User: The target is the sulfur carrier protein ThiS from Moorella, and the binder is a nanobody. Residues are numbered sequentially along each chain as shown.
Target sequence: MKVLLNGREEDVPTSVTIEQLLNSKKITPGAVIVVVNSEVVKRELWPDFVIKEQDQVEVIRIVGGG
Starting nanobody: QVQLVESGGGLVQAGASLRLSCAASGSNPSIRIQRVGWYRQAPGKQRELVAAIRDVTGSTNYADSVKGRFTISRDRAKNMVYLQMNSLKPEDTAVYYCNFRYIDRATLEDSWGQGTQVTVSS

Predicted starting complex, target first:
Amino acid sequence: MKVLLNGREEDVPTSVTIEQLLNSKKITPGAVIVVVNSEVVKRELWPDFVIKEQDQVEVIRIVGGG
Amino acid sequence: QVQLVESGGGLVQAGASLRLSCAASGSNPSIRIQRVGWYRQAPGKQRELVAAIRDVTGSTNYADSVKGRFTISRDRAKNMVYLQMNSLKPEDTAVYYCNFRYIDRATLEDSWGQGTQVTVSS
């Protein structure tokens, strides 16, 4: 299925969760904030948050001394 | 926002079986189901978990008192959840509630049914 990931169309598996998407891209969960359709999705919801066709997903890396 | 209707309760003898059903309506594209389950509340007691199924994985969790006797199942196509109750005991007497826990626009929500009475006579 097609989703918008950081402003670009990308094909992802149907029924993929946020957690699975991040794992497939080897992204450390604590290193990012995830926004879906203008809503910040808390990390505890990622394992059950199924991404749907044409979702606008932003994966924002947390940077700094923390 | 998700509306739930339970059915299938009744009065039965100890050792009998019942099957509870829960029909869900009011779903929309923003809803992502996290967990569905059955809870029960006997008179004078707190509502307690009976069985739950995690929607993404299908993994199940049962109260110790019902393991081996009760089975939860999910029909996503019909938006139904079921509880098969075998070898019923008087201690299983309670009002049984269906619960859907879901994510609506990144907020975790719970919906509850009105409940269905199960009475098991000795």
Every structure here, and every verdict on binding, is computed rather than measured. The first variant carries R32->Y, in CDR1. How does it compare with the parent?

Reply: The modelled interface deteriorates badly, so the parent stays. In the parent, the binder's R32 forms a salt bridge with the target's D55, hydrogen-bonds to the backbone of V50 and packs against F49 and K52, despite sharing K52's positive charge. The model gives no reliable placement for Y32, so its own contacts can't be read. A likely reason is charge: tyrosine is aromatic but neutral, and can't replace the salt bridge to D55.

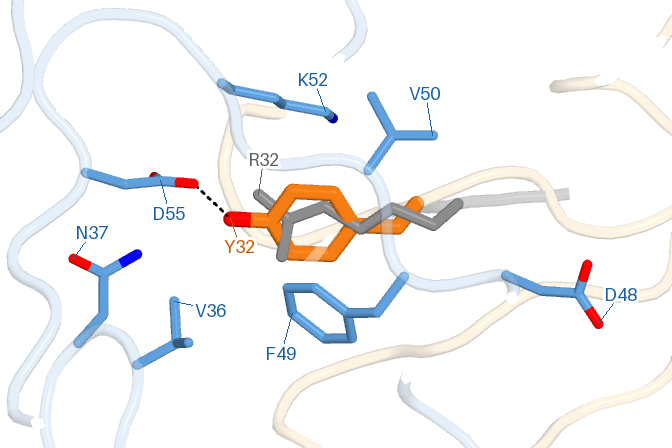
R32->Y in close-up, with the old side chain in gray, the new one in orange and target residues, including D48, F49, V50, K52 and D55, in blue. Only one of the repeated predictions is pictured each time, with dashes for its possible hydrogen bonds; the text goes by what most predictions agree on, which may be fewer bonds.

User: Next, in CDR2, R54->A on the same parent. What does losing that long side chain do?

Reply: It is predicted to destabilize the complex, by a large margin, and the parent is kept. R54 of the binder makes a salt bridge with the target's D48. Alanine has no charge to offer and very little reach, which probably accounts for the drop. The variant's pose is too uncertain to show what A54 touches.

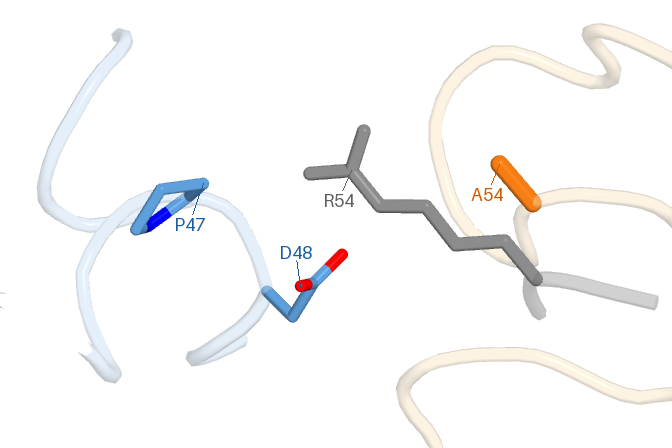
R54->A in close-up, with the target's P47 and D48.

User: What about L108->I in CDR3? Those two side chains are nearly the same.

Reply: Predicted binding is weaker, plainly so, though the fall is smaller than for either earlier variant. The parent carries on unchanged. L108 packs against the target's L45, a contact between two greasy side chains. Isoleucine is just as greasy and equally large, but it branches at a different point, so the fit against L45 may depend on shape. That is only an inference, as I108 has no trustworthy position in the model.

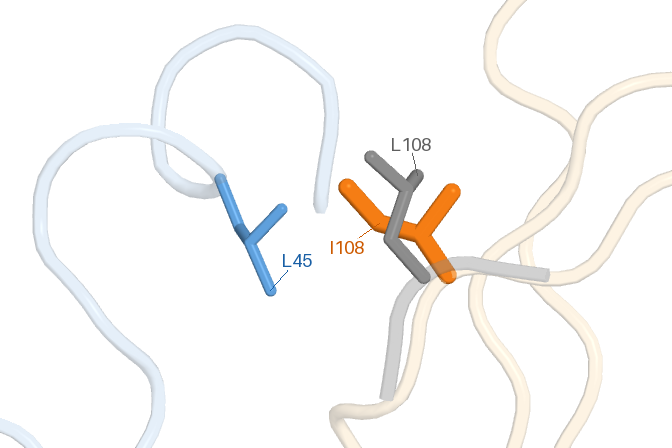
L108->I in close-up, with the target's L45.

User: Now a double variant: R32->E in CDR1 + I103->P in CDR3. How does the pair fare?

Reply: The pair is predicted to diminish binding severely, and neither mutation is carried forward. R32 is the residue bridged to the target's D55, while I103 packs on the target's L45 and F49. Glutamate would put a negative charge where the parent pairs a positive one with D55, a plausible source of trouble. Proline may contribute too, but the pair can't be split, and neither new residue is placed with confidence.

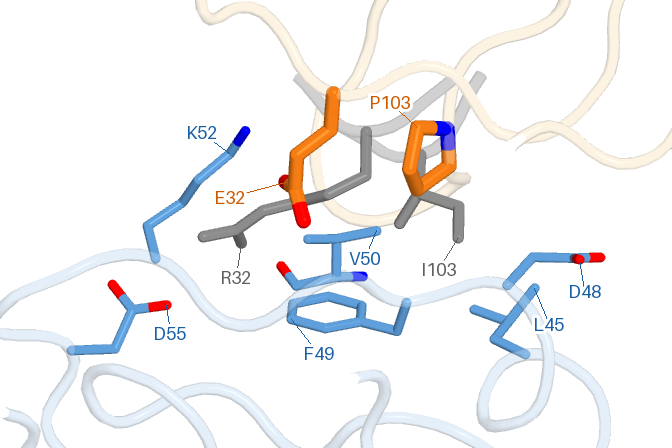
R32->E and I103->P in close-up, with the target's L45, D48, F49, V50, K52 and D55.

User: The next pair is in and just after CDR2: the binder's own D55->E + S59->D. Does either residue even reach the target?

Reply: Predicted binding is stronger, clearly so, and this variant becomes the new parent. Yet neither position has a steady contact with the target, before or after. The one recorded gain is elsewhere: the binder's R105 now packs against the target's E39. D55->E keeps its negative charge and S59->D adds one, but the contacts don't explain the improvement, and nothing here separates the two mutations.

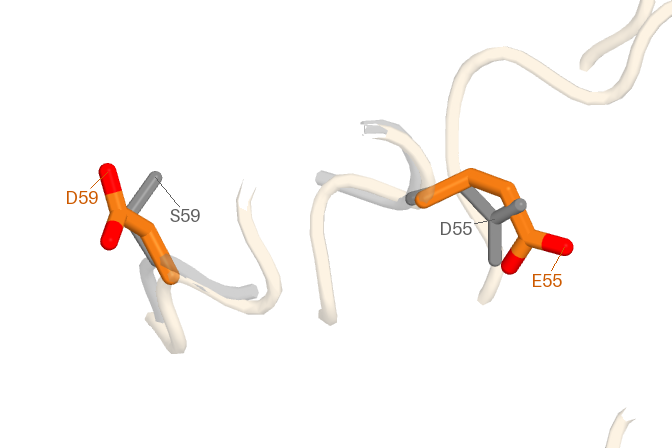
D55->E and S59->D on the binder in close-up, with no target residue near enough to be drawn.

User: On that new parent, N28->S + P29->T, side by side in CDR1. What happens?

Reply: The modelled interface improves again, by a clear step, and both mutations are kept. N28 had only a marginal contact with the target's K52, whereas S28 hydrogen-bonds to K52 through its backbone. Position 29 makes the same kind of backbone bond as proline and as threonine. Against that, I103 no longer packs on the target's D48. The extra bond at 28 may help, though the two mutations arrive together and can't be credited separately.

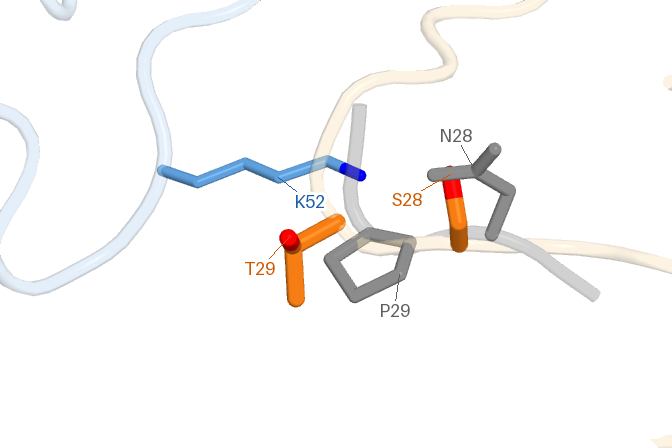
N28->S and P29->T in close-up, with the target's K52.

User: Then S28->N + T29->S, which puts the original asparagine back but places serine, not proline, beside it. Better or worse?

Reply: Neither: predicted binding is essentially unchanged, and the parent stays as it is. N28 keeps the backbone hydrogen bond to the target's K52, while S29 loses the one T29 made and is left with only a marginal contact. Meanwhile, the binder's R105 gains a salt bridge with the target's E39. That gain and loss may roughly cancel. The result also hints that serine at 28 isn't essential, as asparagine does about as well in this setting.

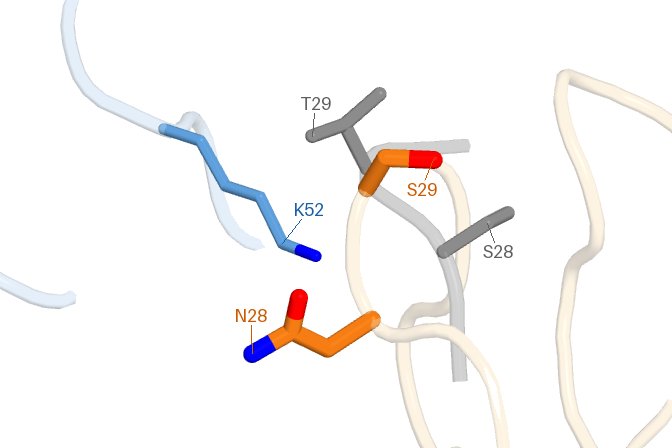
S28->N and T29->S in close-up, with the target's K52.

User: Staying in CDR1, S28->I + Q34->G. What does this pair do?

Reply: It is predicted to destabilize the complex heavily, and the parent is retained. S28 meets the target's K52 through its backbone, and Q34 both hydrogen-bonds to and packs on the target's D48. Glycine has no side chain to cover D48, which may be part of the cost. Isoleucine swaps a small polar residue for a bulky greasy one, so it could share the blame. The model doesn't place either residue reliably.

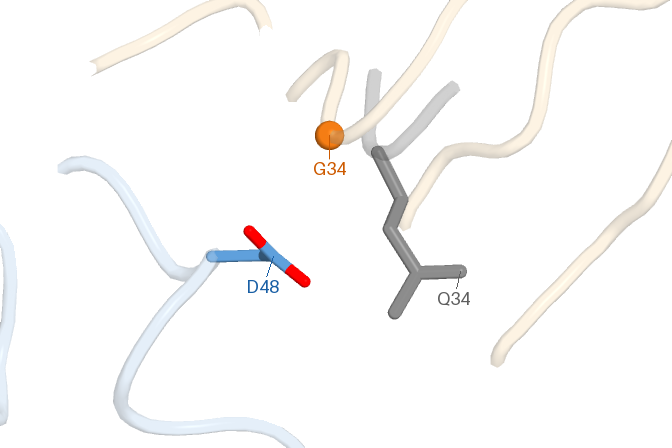
Q34->G in close-up, with the target's D48.

User: Back in CDR2, V56->F on its own. Is a bigger greasy residue useful there?

Reply: No, the modelled interface deteriorates sharply, and valine stays. V56 packs against the target's T17 and D48. Phenylalanine is also nonpolar but much larger, so the likeliest explanation is that this spot has little room to spare. With no dependable pose for F56, a clash remains a guess.

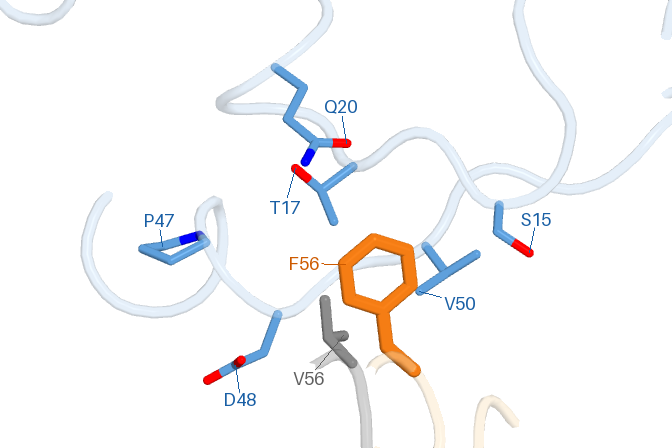
V56->F in close-up, with target residues including T17, P47 and D48.

User: Two aromatic residues come next: Q34->Y in CDR1 + I103->W in CDR3. How do they do?

Reply: Predicted binding is far weaker, and the parent is unchanged. Q34 contacts the target's D48, and I103 packs on L45 and F49. Both replacements are much bulkier than what they replace, so crowding is a reasonable suspicion. Which of the two does more harm can't be told from this variant, and neither has a confident position.

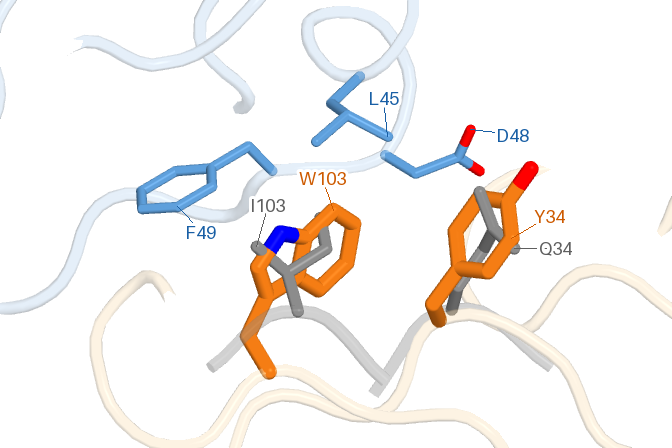
Q34->Y and I103->W in close-up, with the target's L45, D48 and F49.

User: Suppose the large residue at 56 carries a hydroxyl: V56->Y. Does that change the picture?

Reply: It doesn't: this mutation is also predicted to diminish binding greatly, so V56 remains. The contacts at stake are again those with the target's T17 and D48. Phenylalanine and tyrosine share a large aromatic ring and differ by one polar group, and both fail by a wide margin. That points to size as the probable problem, though Y56, too, lacks a clear placement.

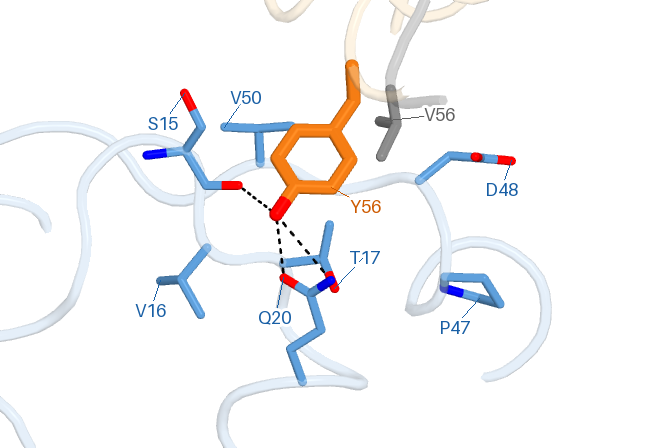
V56->Y in close-up, with target residues including T17, P47 and D48.

User: What of I33->R in CDR1 + R54->H in CDR2?

Reply: The complex is predicted to be strongly destabilized, and the parent holds its place. I33 has only a slight contact with the target's D48, whereas R54 makes a salt bridge with it. Histidine is shorter than arginine and mostly uncharged at neutral pH, so it is probably a poor substitute. The new arginine at 33 evidently doesn't make up for it, but its own effect is hidden by the pairing.

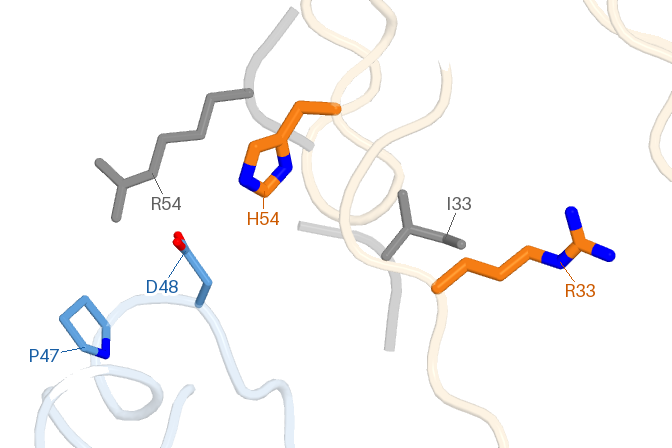
I33->R and R54->H in close-up, with the target's P47 and D48.

User: Now R54->Y in CDR2 + A106->W in CDR3. Any better?

Reply: No, the modelled interface is much worse, and neither mutation is kept. Tyrosine can't supply the charge that R54 uses against the target's D48. A106 is a small residue packed on the target's V41, and tryptophan is the largest side chain available. Lost charge and added bulk are both credible causes, and the uncertain pose doesn't help to choose between them.

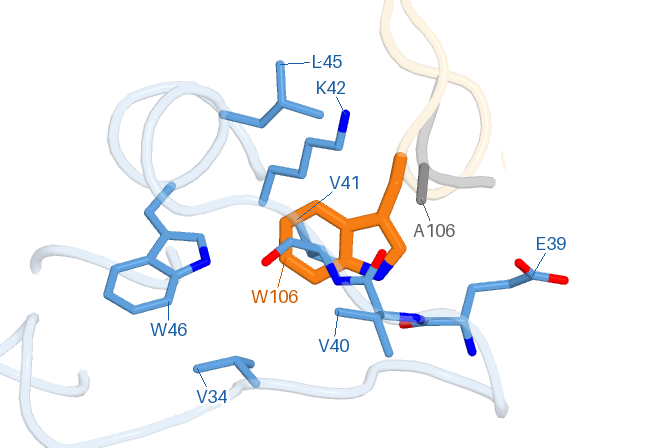
A106->W laid onto the earlier design's pose, with target residues including E39, V40, V41 and L45.

User: And Q34->N in CDR1 + A106->F in CDR3?

Reply: Predicted binding drops steeply once more, so the parent goes forward as it was. N34 keeps the amide group of Q34 but is shorter, which may weaken its hold on the target's D48. F106 puts a large ring where alanine packs on V41. Bulk at 106 is a fair suspect, since tryptophan was also in a failing pair, but both times a second mutation came along.

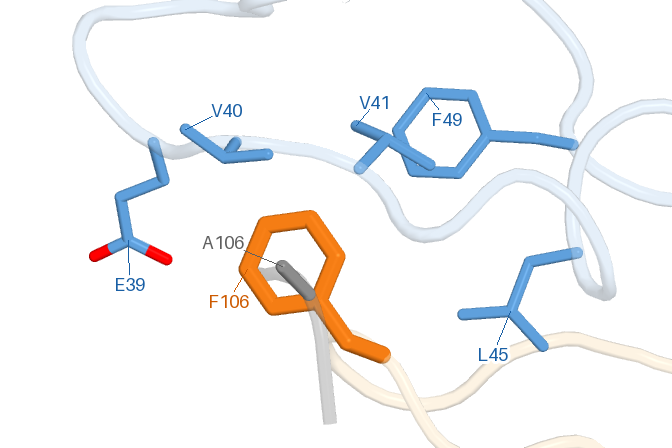
A106->F in close-up, with the target's E39, V40, V41, L45 and F49.

User: Two CDR1 positions together: R32->H + Q34->Y. What is the verdict?

Reply: The pair is predicted to diminish binding very strongly, and the parent survives. Histidine is smaller than arginine and mostly neutral, so it is unlikely to match R32's salt bridge with the target's D55. Y34 replaces a residue that touches D48 and adds bulk. Given that R32->Y alone was already very damaging, the change at 32 could account for much of this, though the variant itself doesn't prove it.

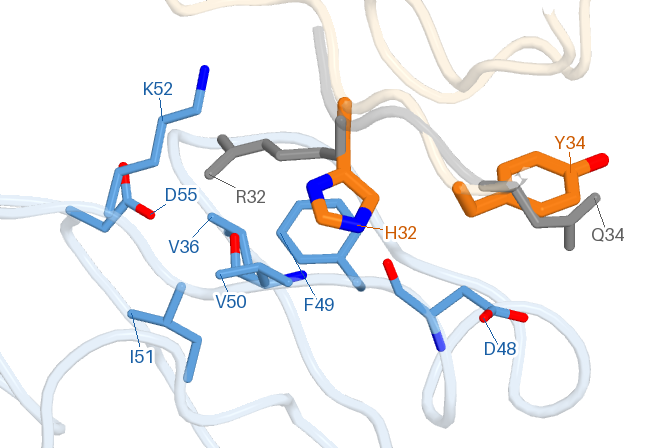
R32->H and Q34->Y laid onto the earlier design's pose, with target residues including D48, F49, V50, K52 and D55.

User: Next, Q34->A alone. It would give up the hydrogen bond to D48, wouldn't it?

Reply: It does, and yet the modelled interface plainly improves, making this the new parent. A34 still packs on the target's D48. Elsewhere, the binder's R105 gains a salt bridge with the target's E39, while S28 loses its backbone bond to K52. Perhaps the glutamine's hydrogen bond was worth less than the cost of burying a polar side chain, which a small nonpolar residue avoids.

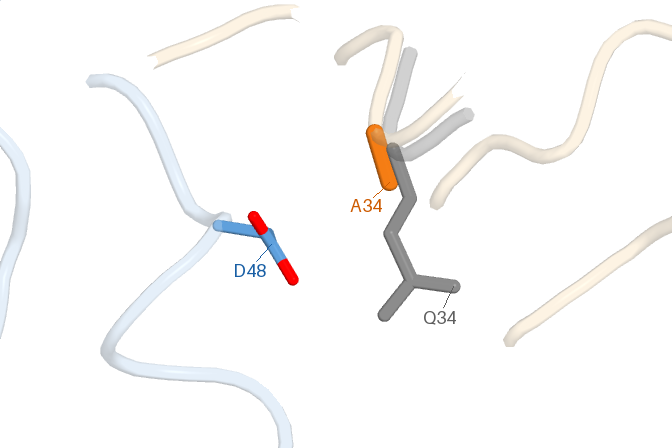
Q34->A in close-up, with the target's D48.

User: On this parent, I31->L in CDR1 + R54->K in CDR2. Lysine keeps the positive charge, so does the complex hold?

Reply: It is predicted to be far less stable, and the parent stays. L31 keeps the backbone hydrogen bond to the target's K52 that I31 makes. The visible loss is at 54: arginine has a salt bridge with the target's D48 and a side-chain hydrogen bond to the backbone of P47, while K54 makes no steady contact. Positive charge alone seems not to be enough there, although a contribution from I31->L can't be excluded.

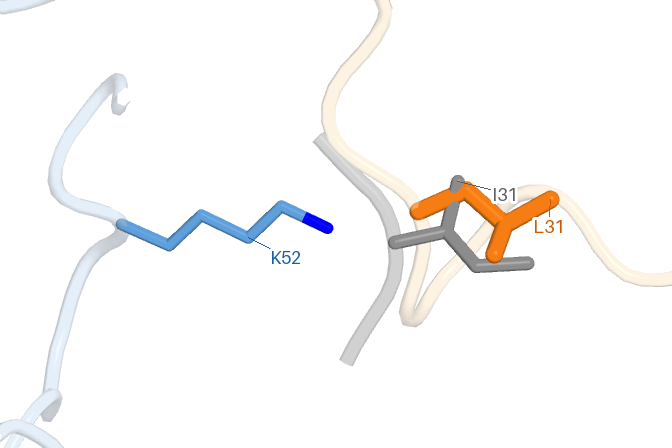
I31->L in close-up, with the target's K52.

User: And I33->K + R54->Y, again CDR1 with CDR2?

Reply: Predicted binding is much weaker, and the parent is left as it stands. Y54 is neutral, so it can't form R54's salt bridge with the target's D48. K33 adds a positive charge where I33 has only a slight contact with D48, and that doesn't rescue the pair. Neither residue is confidently placed, so the share owed to K33 is unknown.

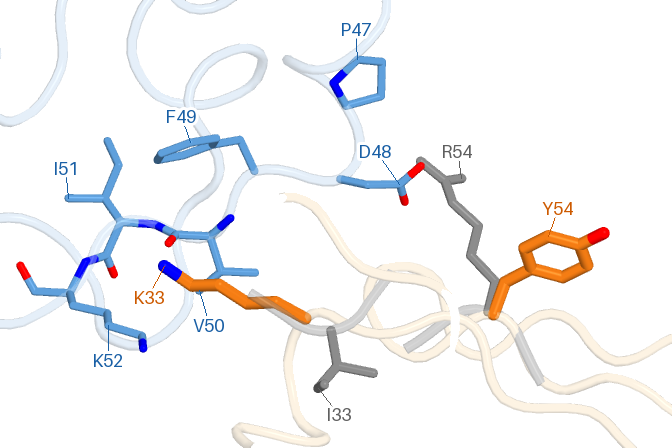
I33->K and R54->Y laid onto the earlier design's pose, with target residues including P47, D48, V50 and K52.

User: Which design comes out on top overall?

Reply: The best is the variant that gained Q34->A, which also carries N28->S, P29->T, D55->E and S59->D. Its predicted binding is far stronger than the starting nanobody's, and its modelled interface is confident.
Final nanobody: QVQLVESGGGLVQAGASLRLSCAASGSSTSIRIARVGWYRQAPGKQRELVAAIREVTGDTNYADSVKGRFTISRDRAKNMVYLQMNSLKPEDTAVYYCNFRYIDRATLEDSWGQGTQVTVSS

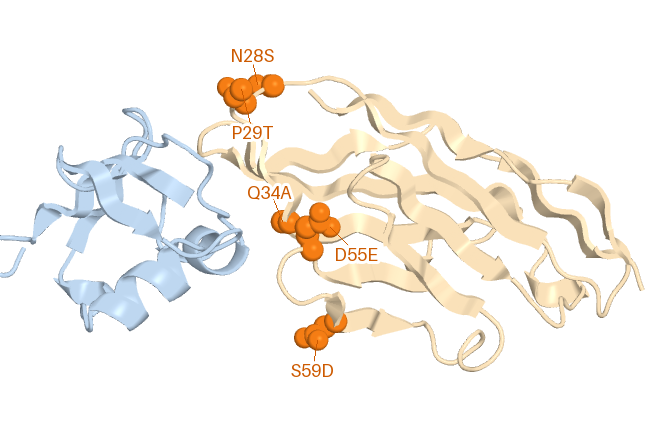
The whole final complex, with the target in pale blue, the binder in pale orange and the side chains that differ from the start as orange spheres.

User: So what does this target want from a binder?

Reply: The predictions favor two arginines above all. One is R32, set against the target's D55, V50, F49 and K52; tyrosine fails there alone, and glutamate and histidine fail in pairs. The other is R54, set against D48 and P47; alanine fails alone, and histidine, tyrosine and even lysine fail in pairs. A long, positively charged arginine looks right at both.

Around them, the predictions favor compact nonpolar residues. V56 suits T17 and D48, where large aromatic rings are best avoided. L108 suits L45, and even isoleucine costs something. A34 sits well on D48; glycine, asparagine and tyrosine there all appear in failing pairs, so their own effects stay open. I103, against L45, D48 and F49, and A106, against V41, are best left alone: proline or tryptophan at 103 and large aromatics at 106 were only tested alongside other changes, so the warning is tentative.

R105 belongs near E39, its opposite in charge, though no variant tests it. On the CDR1 stretch facing K52, backbone hydrogen bonds from T29 and I31 do the work, and small polar residues at 28 and 29 are tolerated. Finally, D55->E + S59->D is a reminder that a predicted gain can come from positions with no steady contact, for reasons the contacts don't reveal.